Researcher: The target is a winged helix-turn-helix transcriptional regulator from a Clostridiales bacterium: MDNQMLRKASRMLKTMADPTRLRILLVLGEGEISVKELCEQLGMEQSAISHQLSVLRRERLVTSRRQGRNSLYAPCDHHIYTLIDQVREHVEEL

The starting nanobody, numbered sequentially, is: QVQLVESGGGLVQAGGSLRLSCAASGFTSDSYIMYWYRQAPGKEREWVAAIWGSDGGTRYADSVKGRFTISRDNAKNTVYLQMNSLKPEDTAVYYCNVLLINFEGPSEDYWGQGTQVTVSA

Folding the sequences together gives this model.
């Protein structure tokens, strides 16, 4: 792994390590969801959720599609859930 | 142009099996999510299963886990839904849907016309 790839990997992991962003990713694993529904499930304001989604989008962890005037969010890649599953299994074994 | 054509629907008795196919054309990237959705009469369309083009990962709605399997044949650009242990409540029009991932803005999605599945008691 060269230095540029290592920096990209580190940035992705740092992005995922935030508890709020990790919770968003877990909710998205159960299907597409709107910003409004994320706000309701996480008990957060829309501006805060939208900010977290923009961070995740910049790192290519989530994408959106239009549904009328709303946006539905989905994970870009299933690899992230394989990683999260391994972390969860490890933590549960501790 | 992206096209999705479902097939394999029909009438089956409870406990039976069906295999749905979704033949896709008009895109070549593996950066996509392929979904199966269903819509029963008088109900809203609901998610059933998903498969990611990038790694073949799959996810299922709780109501179908253990009974349905989504899979793909990349050589044929076809996604399948194997439905086992069918129940009358699985009766619906089944739609395939592809979400073509766009990293610069909202992803574009395309829908098939649907195939009817009817499960008799």
């Amino acid at each position: 792994m060269d230095n540029q790839m290592l920096r990209k990997a580190s940035r992705m992991l740092k992005t995922m390590a935030d508890p709020t962003r990790l919770r968003i990713l877990l909710v998205l694993g159960e299907g597409e969801i709107s910003v409004k529904e994320l706000c309701e499930q996480l008990g957060m304001e829309q501006s805060a959720i939208s900010h977290q989604l923009s961070v995740l989008r910049r790192e290519r962890l989530v994408t959106s599609r239009r549904q009328g005037r709303n946006s539905l969010y989905a994970p870009c890649d299933h690899h992230i859930y394989t990683l999260i599953d391994q972390v969860r299994e490890h933590v549960e074994e501790l | 142009q992206v096209q999705l054509v479902e097939s394999g629907g029909g009438l089956v008795q409870a406990g039976g099996s069906l295999r749905l196919s979704c033949a896709a054309s008009g895109f070549t990237s593996d950066s996509y999510i392929m979904y199966w959705y269903r819509q029963a009469p008088g109900k809203e369309r609901e998610w059933v299963a998903a498969i990611w083009g990038s790694d073949g990962g799959t996810r299922y709605a709780d109501s179908v886990k253990g009974r349905f399997t989504i899979s793909r044949d990349n050589a044929k650009n076809t996604v399948y839904l194997q439905m086992n242990s069918l129940k009358p409540e699985d009766t619906a029009v089944y739609y395939c849907n592809v979400l073509l991932i766009n990293f610069e803005g909202p992803s574009e999605d395309y829908w098939g016309q649907g195939t009817q599945v009817t499960v008799s008691a």

Modeller: All structures and binding outcomes here are computed, and none has been checked by experiment.

Researcher: I'm considering a variant with Y35→H, R59→N and S107→L. Does it bind better or worse than the starting design?

Modeller: Far worse, by prediction. Originally, Y35 rests on the target's E32, R59 touches its H78 and hydrogen-bonds to its G29 backbone, and S107 bonds to its T63 and S64. The variant has no reliable pose, so I can't apportion blame. The starting design remains the reference.

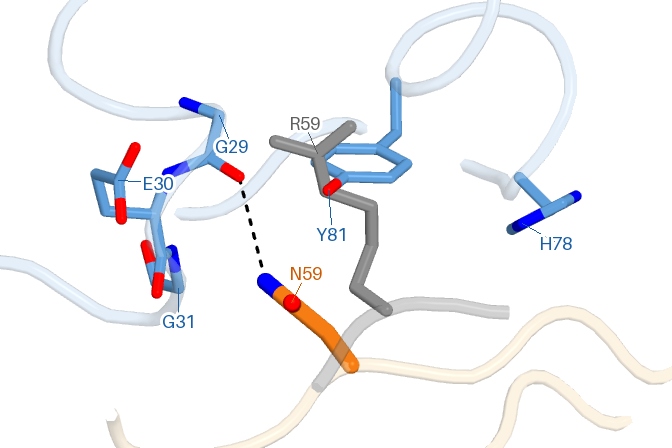
R59→N near the target's G29, H78 and Y81, with the old side chain gray, the new one orange and target residues blue. Only one of the repeated predictions is pictured each time, with dashes for its possible hydrogen bonds; a bond that most other predictions lack is treated as absent in the text.

Researcher: Would the binder do better or worse after P106→D?

Modeller: Worse, the prediction says. This CDR3 proline lies against the target's R66, whereas aspartate only grazes its R57 and T63. The charge finds no steady partner here, and CDR2 contacts shift too.

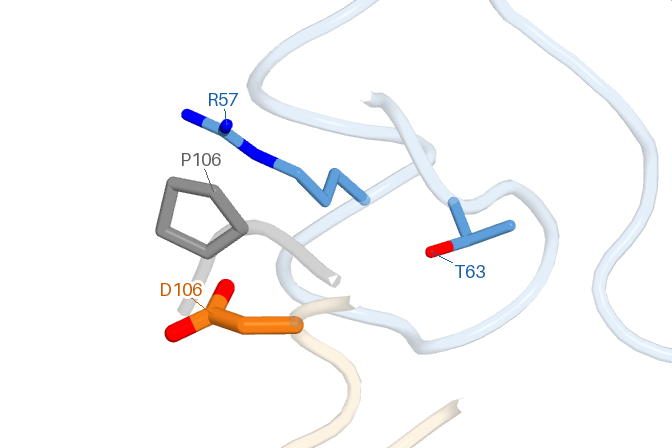
P106→D beside the target's R57 and T63, with the old binder laid onto the new pose.

Researcher: Briefly, what do L100→V, I101→L and G105→R do to binding?

Modeller: They impair it in the model. In CDR3, I101 spans the target's T63 and C76, while leucine keeps only T63. Position 100 makes no lasting contact either way, and R105 merely brushes the target's R57. Poorer packing may contribute, but no mutation is isolated.

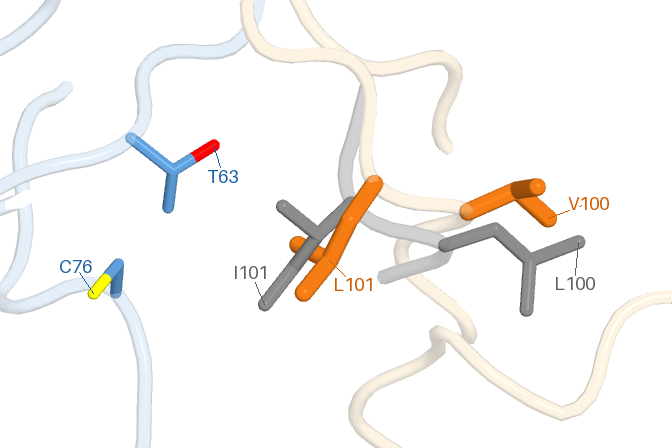
I101→L and L100→V with the target's T63 and C76.

Researcher: If I order N97→K, should it bind better or worse than the reference?

Modeller: Better; predicted binding improves. At the base of CDR3, asparagine hydrogen-bonds to the target's R65. Lysine instead forms a salt bridge with the target's E32, which apparently outweighs having the positive R65 nearby. The binder's R59 also gains packing on the target's Y81. This becomes the reference.

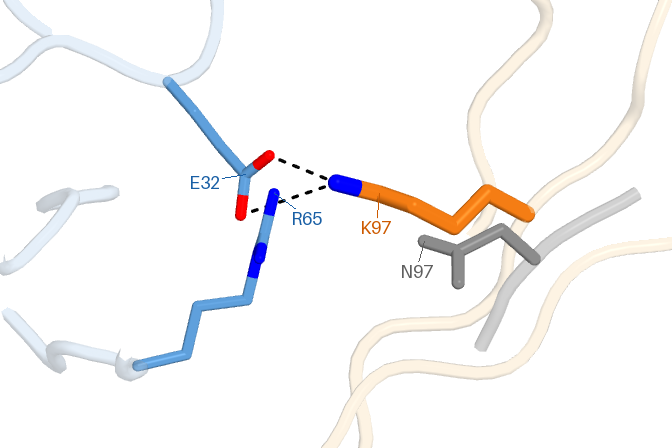
N97→K with the target's E32 and R65.

Researcher: Would binding be better or worse after S54→D, L99→W and F103→Y?

Modeller: Worse, as modelled. L99 rests on the target's R65, and tryptophan spreads further, over E32, T63 to R65 and L72 to A74. However, the binder's Y35 loses the target's E32. D54 brings negative charge near the target's D77, which serine hardly touches, and Y103 keeps the target's R60 but loses C76. A broader footprint at one position doesn't guarantee a better interface.

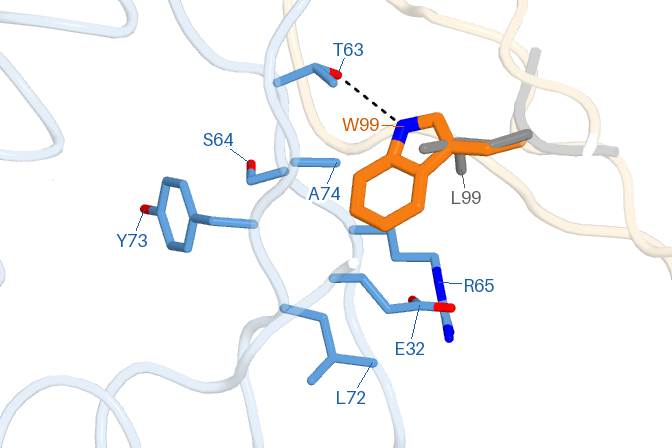
L99→W among the target's E32, T63 to R65 and L72 to A74.

Researcher: What about F103→P and binding?

Modeller: It's predicted to impair it. Phenylalanine in CDR3 covers the target's R60 and C76, while proline reaches only R60. The binder's N102 gains a backbone hydrogen bond to the target's R57, but that seemingly can't make up for the lost aromatic ring.

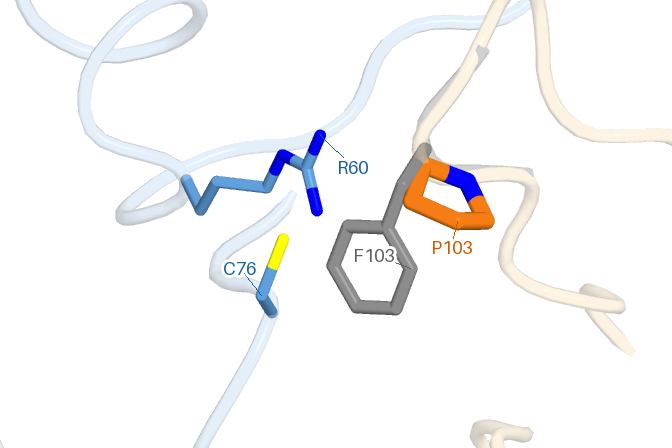
F103→P with the target's R60 and C76.

Researcher: I'm weighing E104→D. Is it better or worse than the reference?

Modeller: Neither; expected binding is about the same. Glutamate in CDR3 forms a salt bridge with the target's R60, and the shorter aspartate scarcely reaches R60 or R57. That suggests the bridge contributes little. The reference keeps E104.

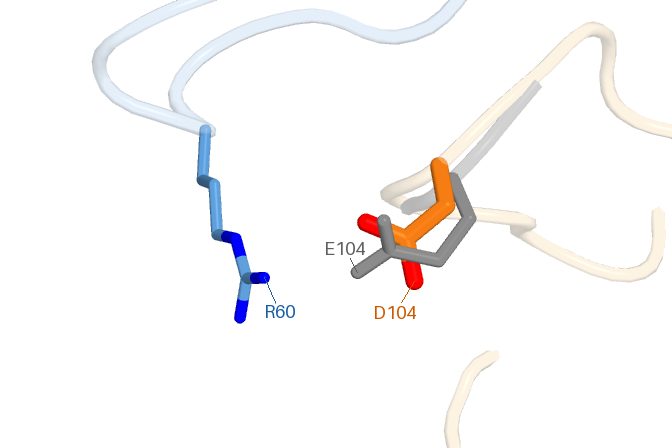
E104→D beside the target's R60.

Researcher: Would the binder fare better or worse with I33→K, Y35→I and D55→N?

Modeller: Much worse, computationally, with no dependable pose. In the reference, CDR1's I33 skims the target's A74 and P75, and Y35 rests on its E32. CDR2's D55 hydrogen-bonds to the target's H78 and H79. Asparagine would remove a like charge near the target's D77, but the accompanying mutations hide its own effect.

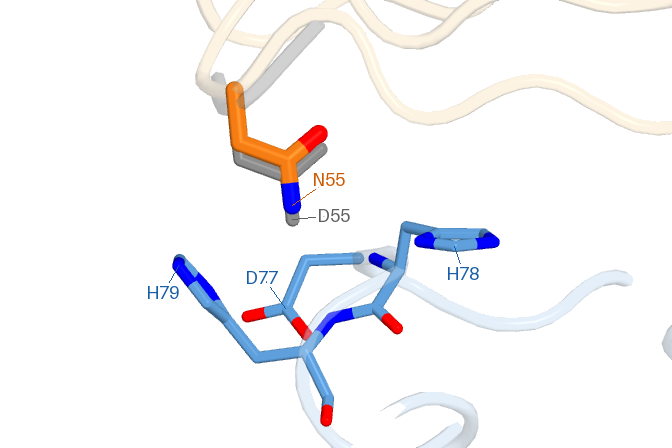
D55→N near the target's D77, H78 and H79, with the variant laid onto the earlier design's pose.

Researcher: In short, what does S107→Q do?

Modeller: It severely impairs predicted binding, leaving no trustworthy pose. This CDR3 serine hydrogen-bonds to the target's T63 and pairs backbone to backbone with S64, on a strand. Such pairing brings the chains close, so I infer there is little room for a longer side chain. That also fits the variant containing S107→L.

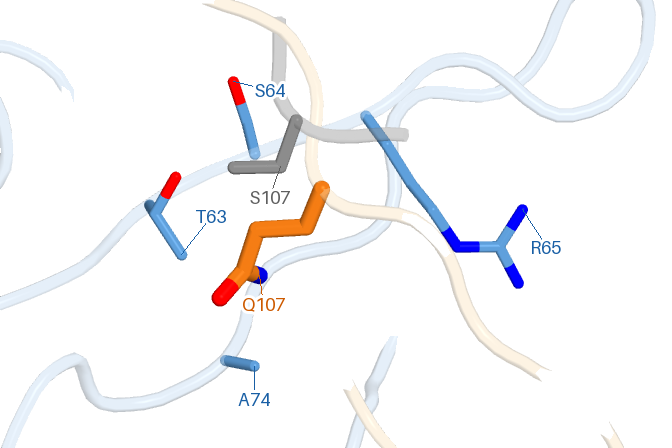
S107→Q with the target's T63, S64, R65 and A74.

Researcher: Suppose I order L99→R. Is that better or worse than the reference?

Modeller: Far worse; predicted binding drops sharply, and no pose is convincing. Leucine offers an uncharged surface to the target's R65. Arginine would put positive charge beside both that residue and the binder's K97, so repulsion or crowding is plausible.

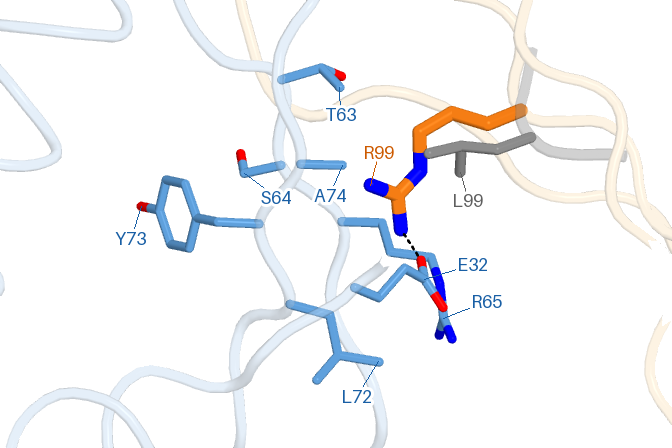
L99→R among the target's E32, T63 to R65 and L72 to A74.

Researcher: Would binding be better or worse after D55→T, T58→Q and F103→D?

Modeller: Much worse, according to the model, which can't place the binder reliably. T58 hardly touches the target's H78, but D55 bonds to its H78 and H79, and F103 covers its R60 and C76. Disturbing CDR2 and CDR3 contacts together may be too much, though I can't separate the effects.

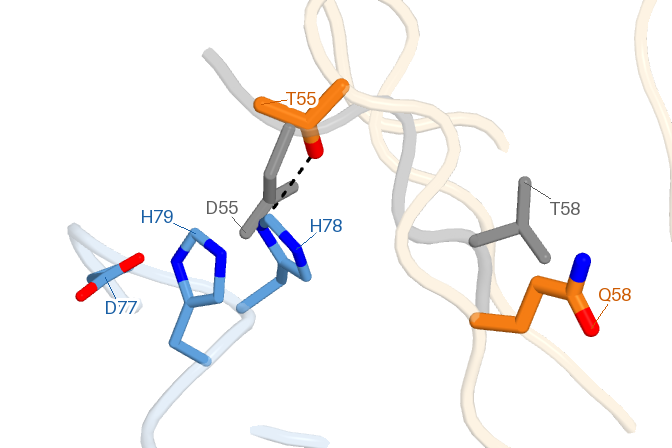
D55→T and T58→Q near the target's D77, H78 and H79.

Researcher: And D55→F on its own?

Modeller: It greatly weakens predicted binding. Phenylalanine still leans on the target's H79, but the hydrogen bonds to H78 and H79 disappear. That polar network seems to matter more than relieving the like charge near the target's D77.

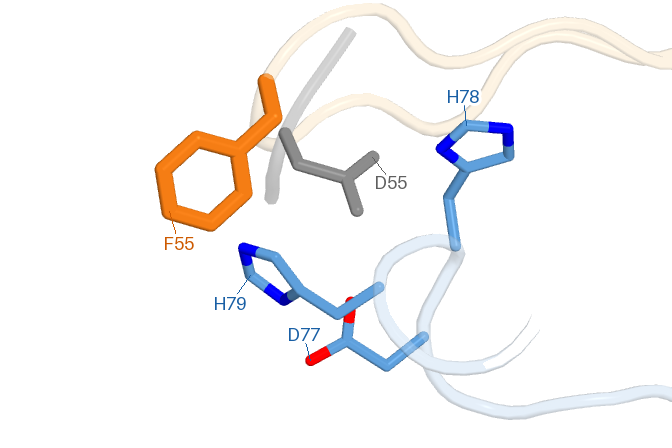
D55→F with the target's D77, H78 and H79.

Researcher: I'm deciding on P106→Q. Does it bind better or worse than the reference?

Modeller: Far worse, in the prediction. Proline's packing on the target's R66 goes, and glutamine only brushes its R57, T63 and S64. The binder gains backbone hydrogen bonds at F103 and G105, but L99 slips from the target's R65 to E32, and Y35 and F103 lose packing. The loop seems to resettle without a new anchor at 106, though the contacts don't explain so large a drop.

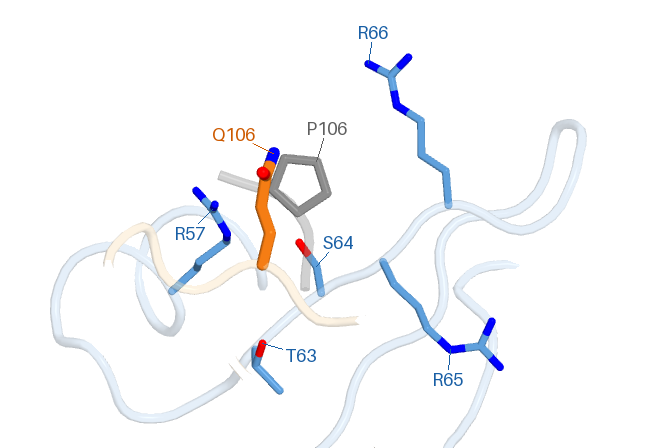
P106→Q with the target's R57 and T63 to R66.

Researcher: Would the binder do better or worse after G57→S, R59→M and K97→H?

Modeller: Much worse, as computed. S57 gains a hydrogen bond to the target's H78, which glycine scarcely touches. M59 keeps the target's G29 and trades Y81 for H78. H97 bonds to the target's R65 but gives up the E32 salt bridge. The binder's D55, F103 and E104 also lose contacts, so the cost may be spread widely.

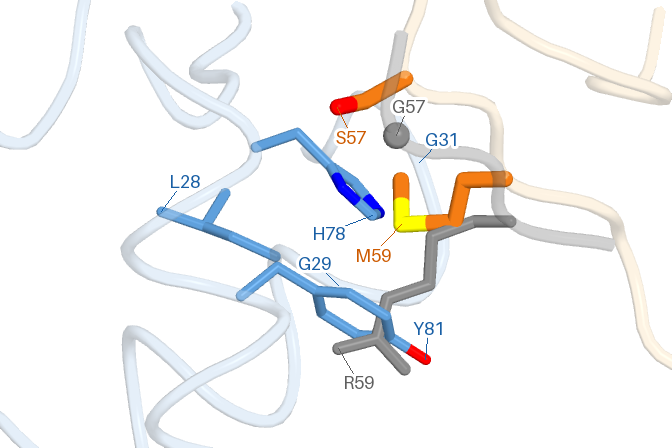
R59→M and G57→S near the target's G29, H78 and Y81.

Researcher: Briefly, what do K97→N, P106→D and D109→S do to binding?

Modeller: They improve it in the model, making this the reference. D106 replaces proline's packing on the target's R66 with a salt bridge to its R57. S109 still rests on the target's R65, without aspartate's salt bridge. N97 loses lysine's bridge to the target's E32 and has no steady contact, while the binder's L99 moves from R65 to E32.

Since 97 is asparagine again, only D109→S separates this from the variant with P106→D alone, which fares worse than the start. Perhaps releasing the target's R65 lets CDR3 settle where D106 can reach the target's R57.

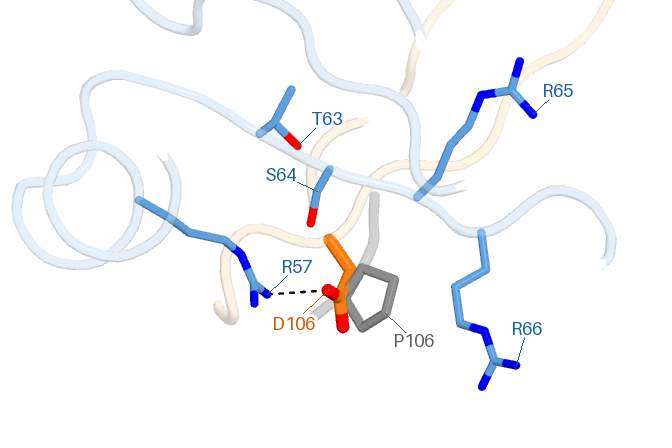
P106→D with the target's R57 and T63 to R66.

Researcher: If I order W52→L, R59→M and F103→W, is that better or worse than the reference?

Modeller: Far worse; predicted binding falls steeply, with no credible pose. In CDR2, W52 covers the target's P75, D77 and H78 and hydrogen-bonds to its P75 and C76 backbone. Leucine's side chain offers neither that breadth nor a donor. But R59's bond to the target's G29 and F103's backbone bond to its R60 are also at stake, so the cause is uncertain.

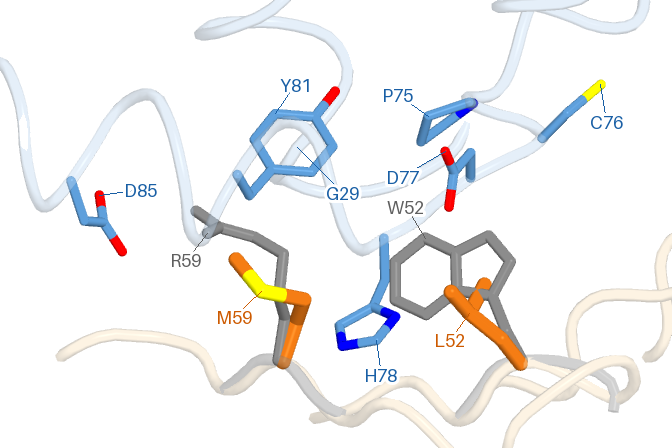
W52→L and R59→M near the target's G29, P75 to H78 and Y81, with the variant laid onto the earlier design's pose.

Researcher: Would binding be better or worse after R59→Y, F103→I and S107→M?

Modeller: Much worse, by prediction, again without a reliable pose. In the reference, R59 contacts the target's G29 and Y81, F103's backbone bonds to its R60, and S107 fits against its T63 and S64. Methionine may crowd that strand, as I infer for glutamine, but the other mutations could contribute.

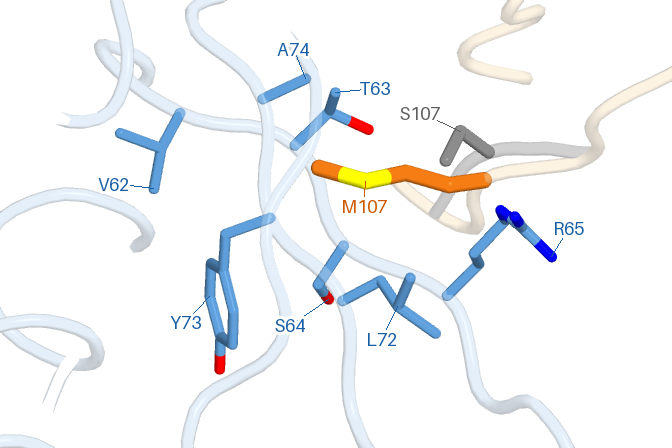
S107→M near the target's V62 to R65 and L72 to A74, with the variant laid onto the earlier design's pose.

Researcher: Which design comes out best overall?

Modeller: The one that differs from the start by P106→D and D109→S. It is predicted to bind far better than the starting design, with a confidently modelled interface: QVQLVESGGGLVQAGGSLRLSCAASGFTSDSYIMYWYRQAPGKEREWVAAIWGSDGGTRYADSVKGRFTISRDNAKNTVYLQMNSLKPEDTAVYYCNVLLINFEGDSESYWGQGTQVTVSA

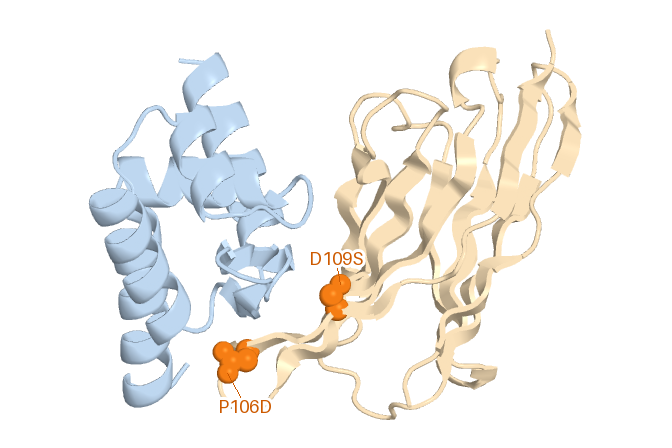
The whole final complex, with the target pale blue, the binder pale orange and side chains that differ from the start as orange spheres.

Researcher: So what does this target want from a binder?

Modeller: The predictions favor a CDR3 lying close against the target's T63 and S64, with a small serine at 107 and backbone hydrogen bonds from G105. Aspartate at 106 suits the target's R57 when paired with neutral serine at 109. Lysine at 97 helps in the starting background, but the best design does without it. Nonpolar L99 and I101 supply packing, and every variant replacing F103 fares worse.

In CDR2, the predictions favor aspartate at 55 for hydrogen bonds to the target's H78 and H79. W52's broad ring and R59's long polar side chain meet the target's P75 to H78, G29 and Y81, while aromatic Y35, Y37 and W47 cover its E30 to E32. Their individual importance is less certain, since none is mutated alone.

The predictions argue against longer side chains at 107, arginine at 99, phenylalanine at 55, proline at 103, and replacing P106 without giving its successor a partner.